# Tuning a minibinder against a fungal thiamine-phosphate synthase

A loop tryptophan is the most distinctive residue of this site on the secondary thiamine-phosphate synthase enzyme from Basidiomycota. The site also includes a loop phenylalanine and helices bearing charged side chains.

Target sequence, possibly one domain of the enzyme: MPAQKTFTLASRGKGCHLVQSEVEREIGDMLRGVQVGILTLFIQHTSAALSLNENFDRDVRTDMDMALDHAVPESLPWRHTDEGPDDSASHTKASLIGPSLTIPITQGHMNLGTWQGIYLCEFRRAKHARRLVATVLP

Starting minibinder, 74 residues: MIEIKIPKAEVPSNFNPWLVISKALKEKGVENVRLFSPDEVKEKALKVIAESEDGRKFEVLIYKDGDIEIKQIN

This is the structural model for those sequences.
Amino acid sequence: MPAQKTFTLASRGKGCHLVQSEVEREIGDMLRGVQVGILTLFIQHTSAALSLNENFDRDVRTDMDMALDHAVPESLPWRHTDEGPDDSASHTKASLIGPSLTIPITQGHMNLGTWQGIYLCEFRRAKHARRLVATVLP
Amino acid sequence: MIEIKIPKAEVPSNFNPWLVISKALKEKGVENVRLFSPDEVKEKALKVIAESEDGRKFEVLIYKDGDIEIKQIN
């Protein structure tokens, strides 16, 4: 039957973070017995995002964070300025990357590629604990 | 104590590595494993922890060249 769980990731500052193991700890039991299904992950925030990217080389994470800063600089003439200098750029980065992931479930496991991992992209410099909703559709 | 080595040549190129690991453990009588990728890579290998329902734990190393090593750690 379908299952759903809301959970909060550990507090993190700005960066693209590999959070695969944390997600597995929170929702891995929900995958048991699902031979073919879909896992969705949804981030309930407007200034952080979810992505799938390389789990091997840490430089990919550092490069991604740097490249997103170049693509969406804090120096643009943002009109939304009430929540500090990094907030408005974070909103746009979050929309560019996206708030959700669709991951196949096969024989009780996330059917990811060998080098593919779940990223939390935190765009705010201050540490935030981000809330996710996981939904399993068998 | 279980130790399994899976050379790259024996890993199907289009197969999910998590299924390869799970199947190899099942062939040794270890059922219903959960797989946990760590946040960092150690010494040119992705380190994954597998935990079975019966409490056995395994260190799984997935090397960049495609070799896989599985070793029981408890």

All structures and outcomes here are model predictions, and none has been checked by experiment. Each trial edits the binder and compares it with the baseline, the best design so far.

## Trial 1: N16D

N16D is flagged for lower predicted affinity. The binder's loop residue N16 hydrogen-bonds to target N111, whereas the variant cannot be placed reliably. Aspartate is similar in size but adds a charge and lacks the amide's hydrogen-bond donor, and either change could matter.

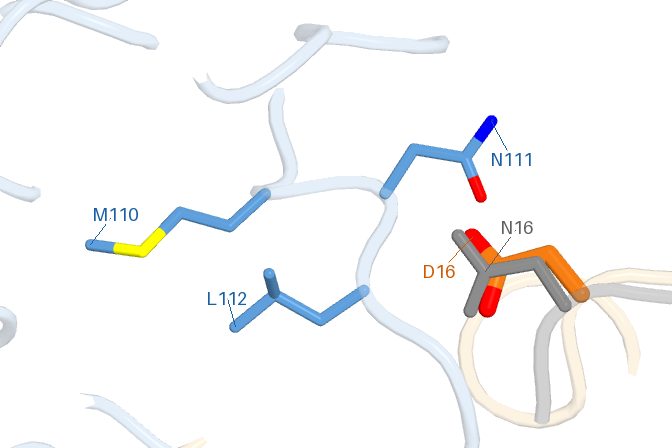
N16D near target M110, N111 and L112, with the old side chain gray, the new one orange and target residues blue. The close-ups each come from a single predicted structure, whose polar contacts are dashed; the text goes by what most predictions agree on, which may be fewer bonds.

## Trial 2: L46S

Predicted affinity for the L46S variant goes down. L46, on the binder's fourth strand, rests against target N55. With serine the model finds no dependable binding arrangement, suggesting that a small polar group cannot replace leucine's nonpolar bulk.

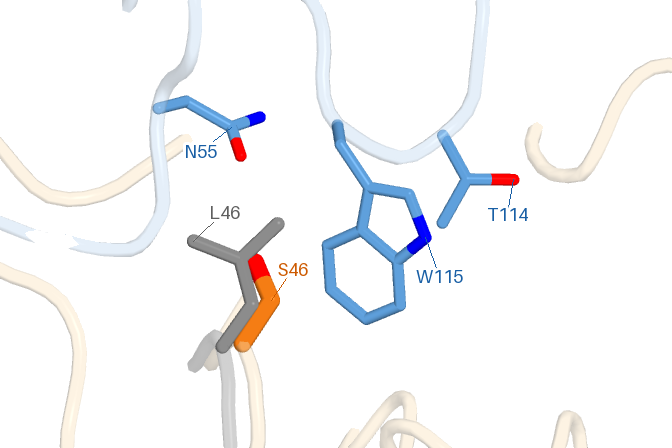
L46S with target N55, T114 and W115.

## Trial 3: R34L and K44G

Judged against the baseline, R34L with K44G improves predicted binding. On the binder's second strand, R34 hydrogen-bonds to the backbone of target E24 and R25 and forms a salt bridge with D29, but sits near the like charge of R32. L34 instead lies against target E24 and G28, while loop position 44 only grazes target F56 before and after.

Relief of repulsion and a snug fit beside glycine may help, though neither edit is isolated. Both carry forward.

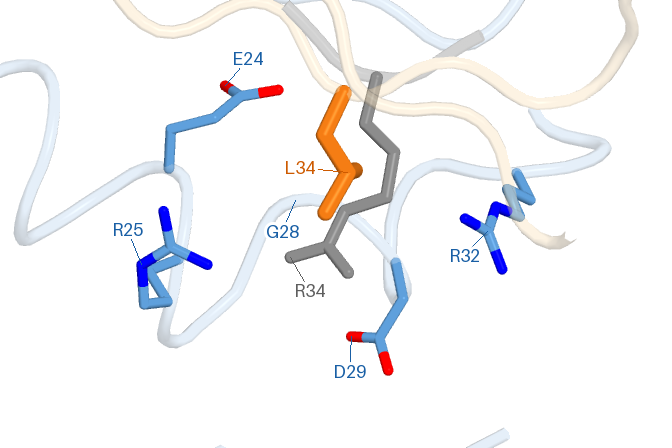
R34L with target E24, R25, G28, D29 and R32.

## Trial 4: L46A and K64I

L46A with K64I is flagged for a large drop in predicted affinity. In the baseline, binder L46 touches target N55, F56 and W115, and the binder's loop residue K64 also meets both aromatics. The variant has no reliable placement. Shortening L46 again may leave a gap, but K64I could share the responsibility.

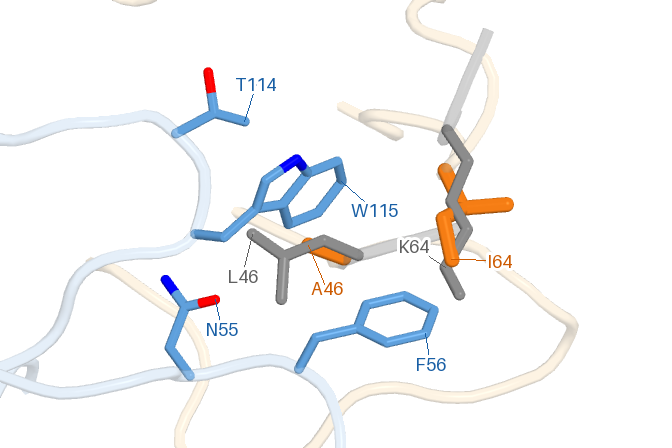
L46A and K64I with target N55, F56, T114 and W115.

## Trial 5: W18Q and D39E

Predicted affinity for the W18Q, D39E variant falls sharply. W18, in the binder's first helix, hydrogen-bonds to the target L112 backbone and covers L112 and T114. The binder's loop residue D39 forms salt bridges with target R58 and R61.

The model cannot settle on a complex. Glutamine removes a broad ring and glutamate extends the charge's reach, but their effects cannot be separated.

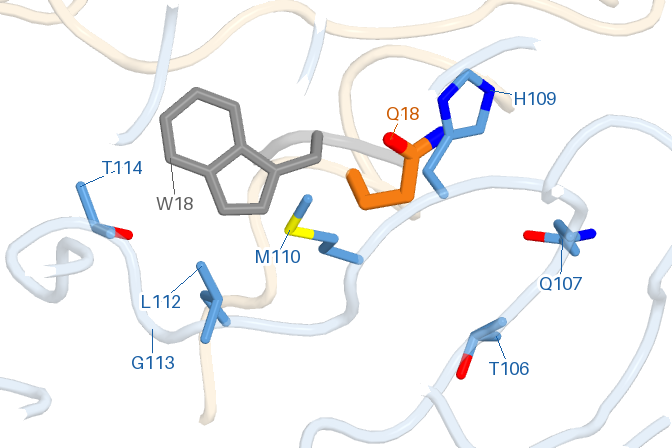
W18Q with target residues including H109, L112, G113 and T114.

## Trial 6: D39Q

Against the baseline, D39Q greatly diminishes predicted binding. Binder D39 has its salt bridges and a hydrogen bond to target R58 through its own backbone, whereas Q39 keeps no consistent contact. A neutral amide is probably a poor substitute for a carboxylate facing arginines.

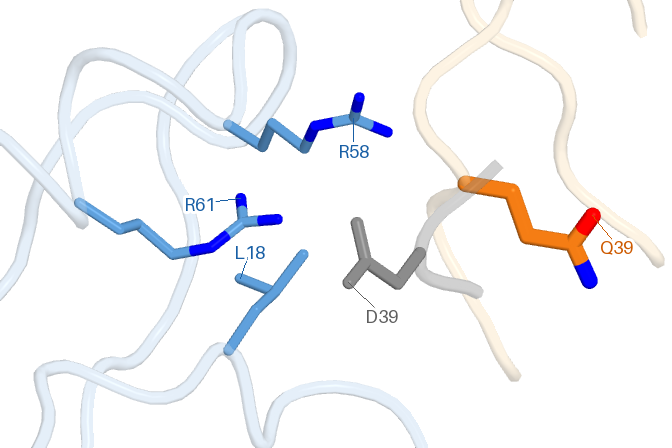
D39Q with target L18, R58 and R61.

## Trial 7: L19W and F36W

L19W with F36W is flagged for much weaker predicted affinity. The binder's helical L19 touches target T106 and H109, and F36, on its second strand, lies across target S21, E24 and R25. No trustworthy complex emerges with the tryptophans. Either larger ring could crowd the interface.

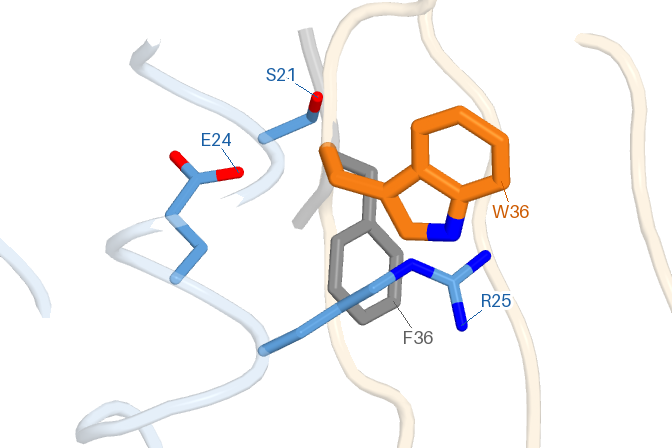
F36W with target S21, E24 and R25.

## Trial 8: L19I

Predicted affinity for the L19I variant goes up. Binder L19 touches target T106 and H109, while I19 here keeps only T106, so the contacts do not explain the gain. Isoleucine has the same size but branches closer to the backbone, which may fit better. L19I joins the baseline.

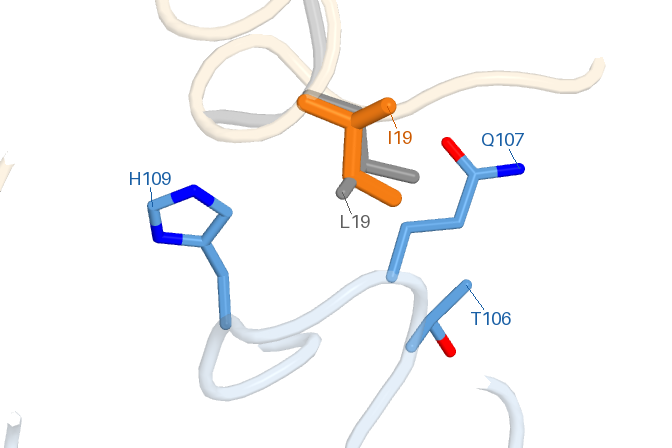
L19I with target T106, Q107 and H109.

## Trial 9: F36Y

Compared with the baseline, F36Y weakens predicted binding. Binder Y36 still lies against target E24 and R25 but loses S21. Its backbone gains a hydrogen bond to E24 as neighboring binder L35 loses one. The added hydroxyl may shift the strand into a less favorable position.

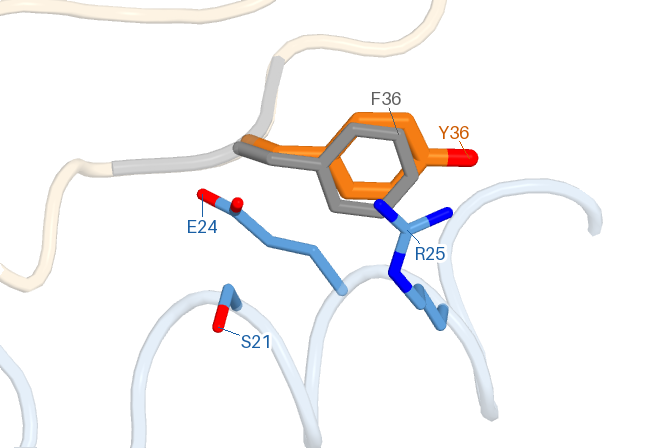
F36Y with target S21, E24 and R25.

## Trial 10: V41F

V41F is flagged for a steep fall in predicted affinity. On the binder's third strand, both valine and phenylalanine touch target F56. Elsewhere, however, the backbones of binder L35 and D39 lose their hydrogen bonds to target E24 and R58. The bulkier ring may keep its own contact by displacing other parts of the binder.

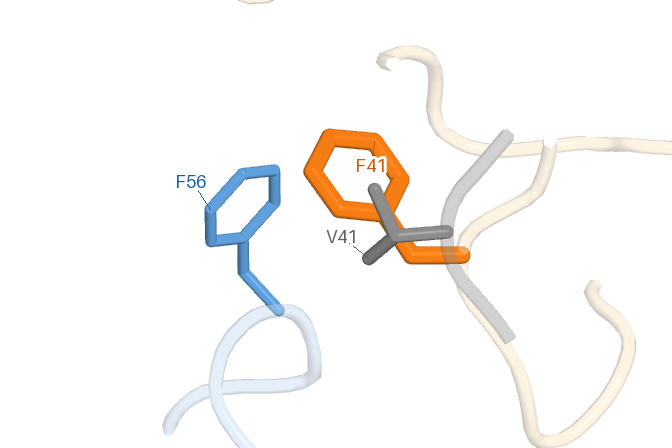
V41F with target F56.

## Trial 11: D39T

Predicted affinity for the D39T variant drops a long way. Binder T39 touches target L18 but gives up the interactions with R58 and R61. The salt bridge from binder E51 to target R25 also disappears. Since glutamine fares similarly, the missing negative charge is a likely common cause.

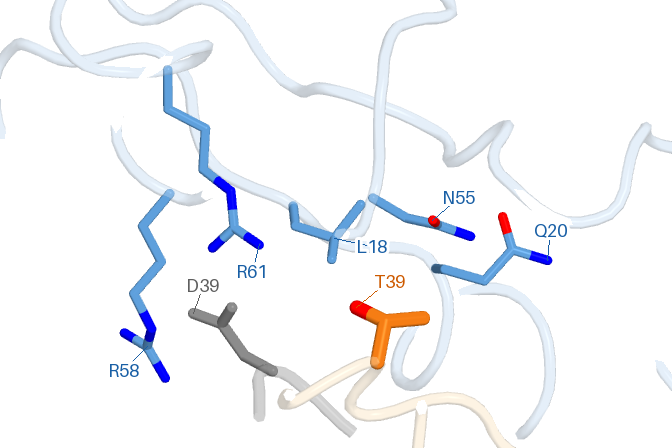
D39T with target residues including L18, R58 and R61.

## Trial 12: N16H and G44D

Relative to the baseline, N16H with G44D greatly reduces predicted binding. Binder H16 trades the hydrogen bond to target N111 for one to the L112 backbone and nestles against N111, L112 and G113. Meanwhile, binder W18 loses its own bond to L112 and its contact with T114.

Histidine may be competing with tryptophan for this loop. Binder D44, like glycine, only brushes target F56, but an effect on the binder's shape cannot be excluded.

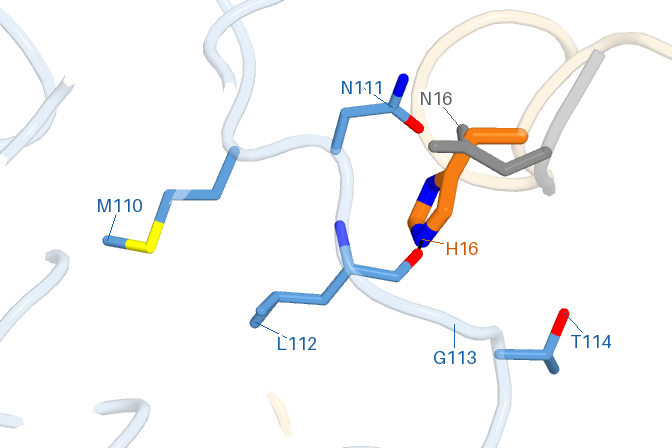
N16H with the target loop from M110 to T114.

## Trial 13: L34T

L34T is flagged for a large loss of predicted affinity. Binder T34 hydrogen-bonds to target R32 but abandons leucine's contacts with E24 and G28, and binder L35 loses its backbone bond to E24. Nonpolar coverage of this helix appears more valuable than the new polar contact.

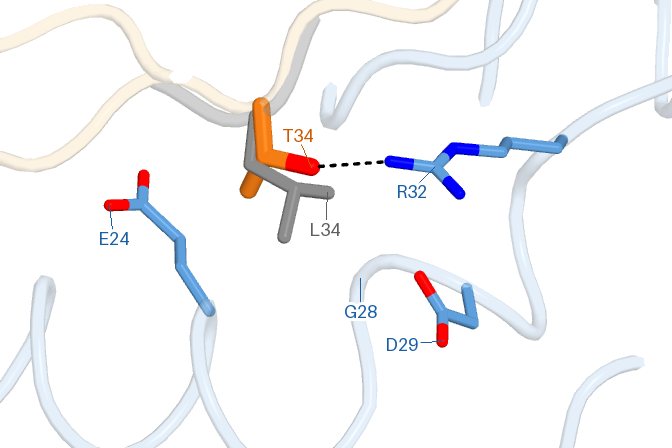
L34T with target E24, G28, D29 and R32.

## Trial 14: L35H

Predicted affinity for the L35H variant declines. Binder L35 touches target H109 and bonds to E24 through its backbone, whereas H35 lies against E24 and R25. Neighboring binder L34 also leaves target E24 and G28, suggesting that the more polar ring reseats the second strand.

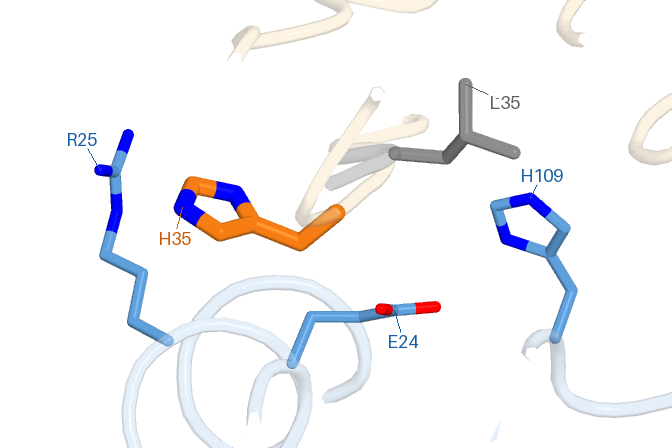
L35H with target E24, R25 and H109.

## Trial 15: F15N and E51L

Judged against the baseline, F15N with E51L sharply diminishes predicted binding. The binder's loop residue F15 only skims target Q107, while E51, on its fourth strand, forms a salt bridge with target R25. Neither replacement holds a lasting contact. The lost charge pair is a plausible cause, although F15 might also support the binder's fold.

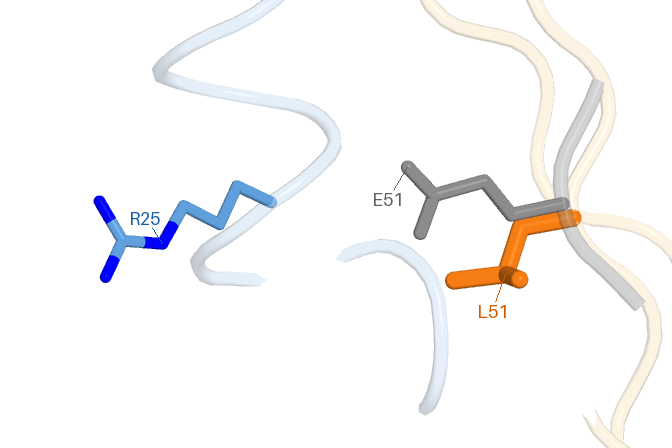
E51L with target R25.

## Trial 16: S37Q

S37Q is flagged for a large rise in predicted affinity. The binder's loop residue S37 hydrogen-bonds to target S21 through its backbone. Q37 keeps that bond, and the backbones of both Q37 and binder L35 now also bond to target Q20.

The longer side chain settles against target Q20 and N55 and hydrogen-bonds to N55 and the Q116 backbone. An amide can both donate and accept, which likely suits these polar partners beyond serine's reach. S37Q enters the baseline.

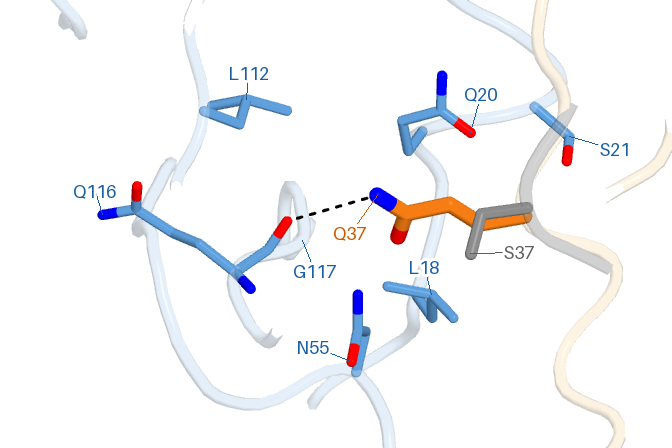
S37Q with target residues including Q20, S21, N55 and Q116.

## Trial 17: W18H

Predicted affinity for the W18H variant falls steeply. Binder H18 sustains neither tryptophan's hydrogen bond to the target L112 backbone nor its contacts with L112 and T114. Histidine also offers a ring NH, so tryptophan's reach and broad surface probably matter, consistent with the earlier variant containing W18Q.

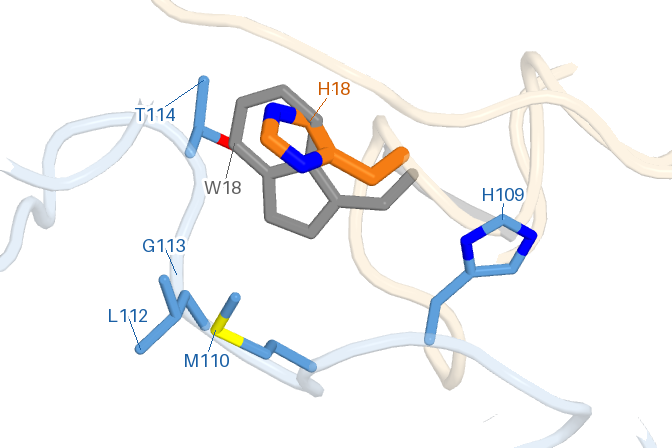
W18H with target residues including L112, G113 and T114.

## Trial 18: F36M

Against the baseline, F36M lowers predicted binding. Binder M36 touches the same target residues, S21, E24 and R25. However, the backbone bonds from binder L35 and Q37 to target Q20 vanish, as does Q37's bond to Q116. Phenylalanine's rigid, unadorned ring may position its neighbors better than flexible methionine or the larger aromatics tried.

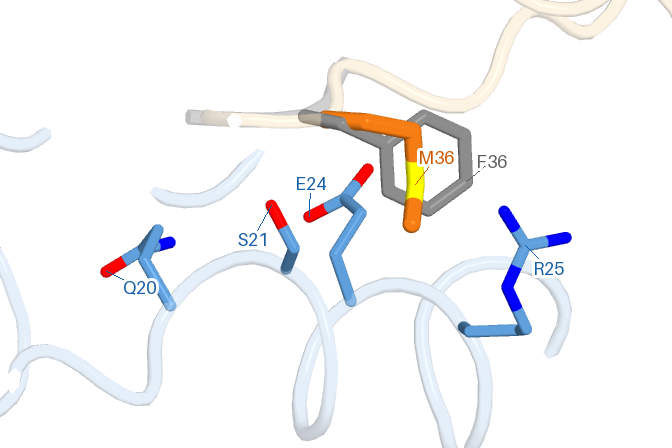
F36M with target Q20, S21, E24 and R25.

## Trial 19: Q37H

Q37H is flagged for reduced predicted affinity. Binder H37 still touches target Q20 and keeps the backbone bond to S21, but the hydrogen bonds to Q20, N55 and Q116 are lost. The ring apparently cannot place its polar atoms where glutamine's flexible amide does.

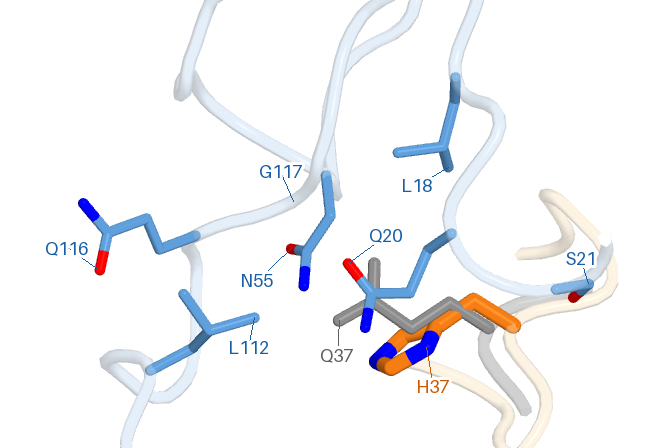
Q37H with target residues including Q20, S21, N55 and Q116.

## The best design

The best design comes from trial 16 and carries L19I, R34L, S37Q and K44G. Its predicted binding is far better than that of the starting design, and its interface is modelled with confidence.

Final sequence: MIEIKIPKAEVPSNFNPWIVISKALKEKGVENVLLFQPDEVKEGALKVIAESEDGRKFEVLIYKDGDIEIKQIN

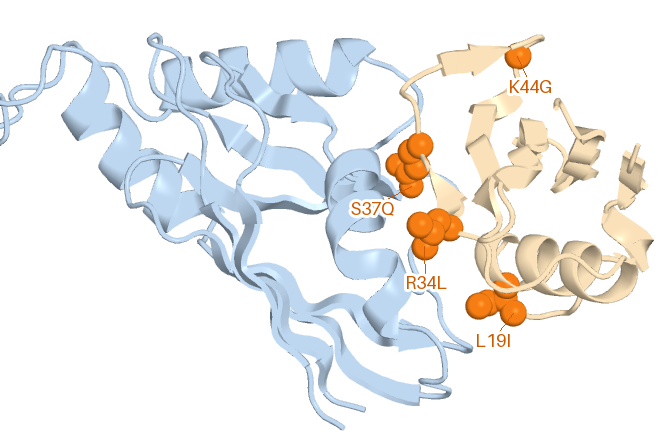
The final complex, with the target pale blue, the binder pale orange and side chains that differ from the start as orange spheres.

## What this target wants from a binder

Along the target helix from Q20 to G28, the predictions favor a nonpolar binder stretch of L34, L35 and F36. They favor following it with Q37, whose amide reaches target N55 and Q116. Acidic binder residues suit the target's arginines: D39 faces R58 and R61, and E51, never edited alone, faces R25.

Against the target segment from T106 to T114, the predictions favor binder N16 as a neutral hydrogen-bond partner, W18 as a broad ring with a donor, and I19 as a compact branched contact. Near target F56 and W115, they favor aliphatic side chains, with valine at binder position 41 and leucine at 46.

The changes to avoid, on these predictions, are neutralizing binder D39, shrinking W18 or L46, enlarging V41, and putting threonine at 34, histidine at 35 or 37, or tyrosine or methionine at 36. A new contact is worth judging by what happens to the existing ones, since several edits gain one while the modelled interface gives way elsewhere.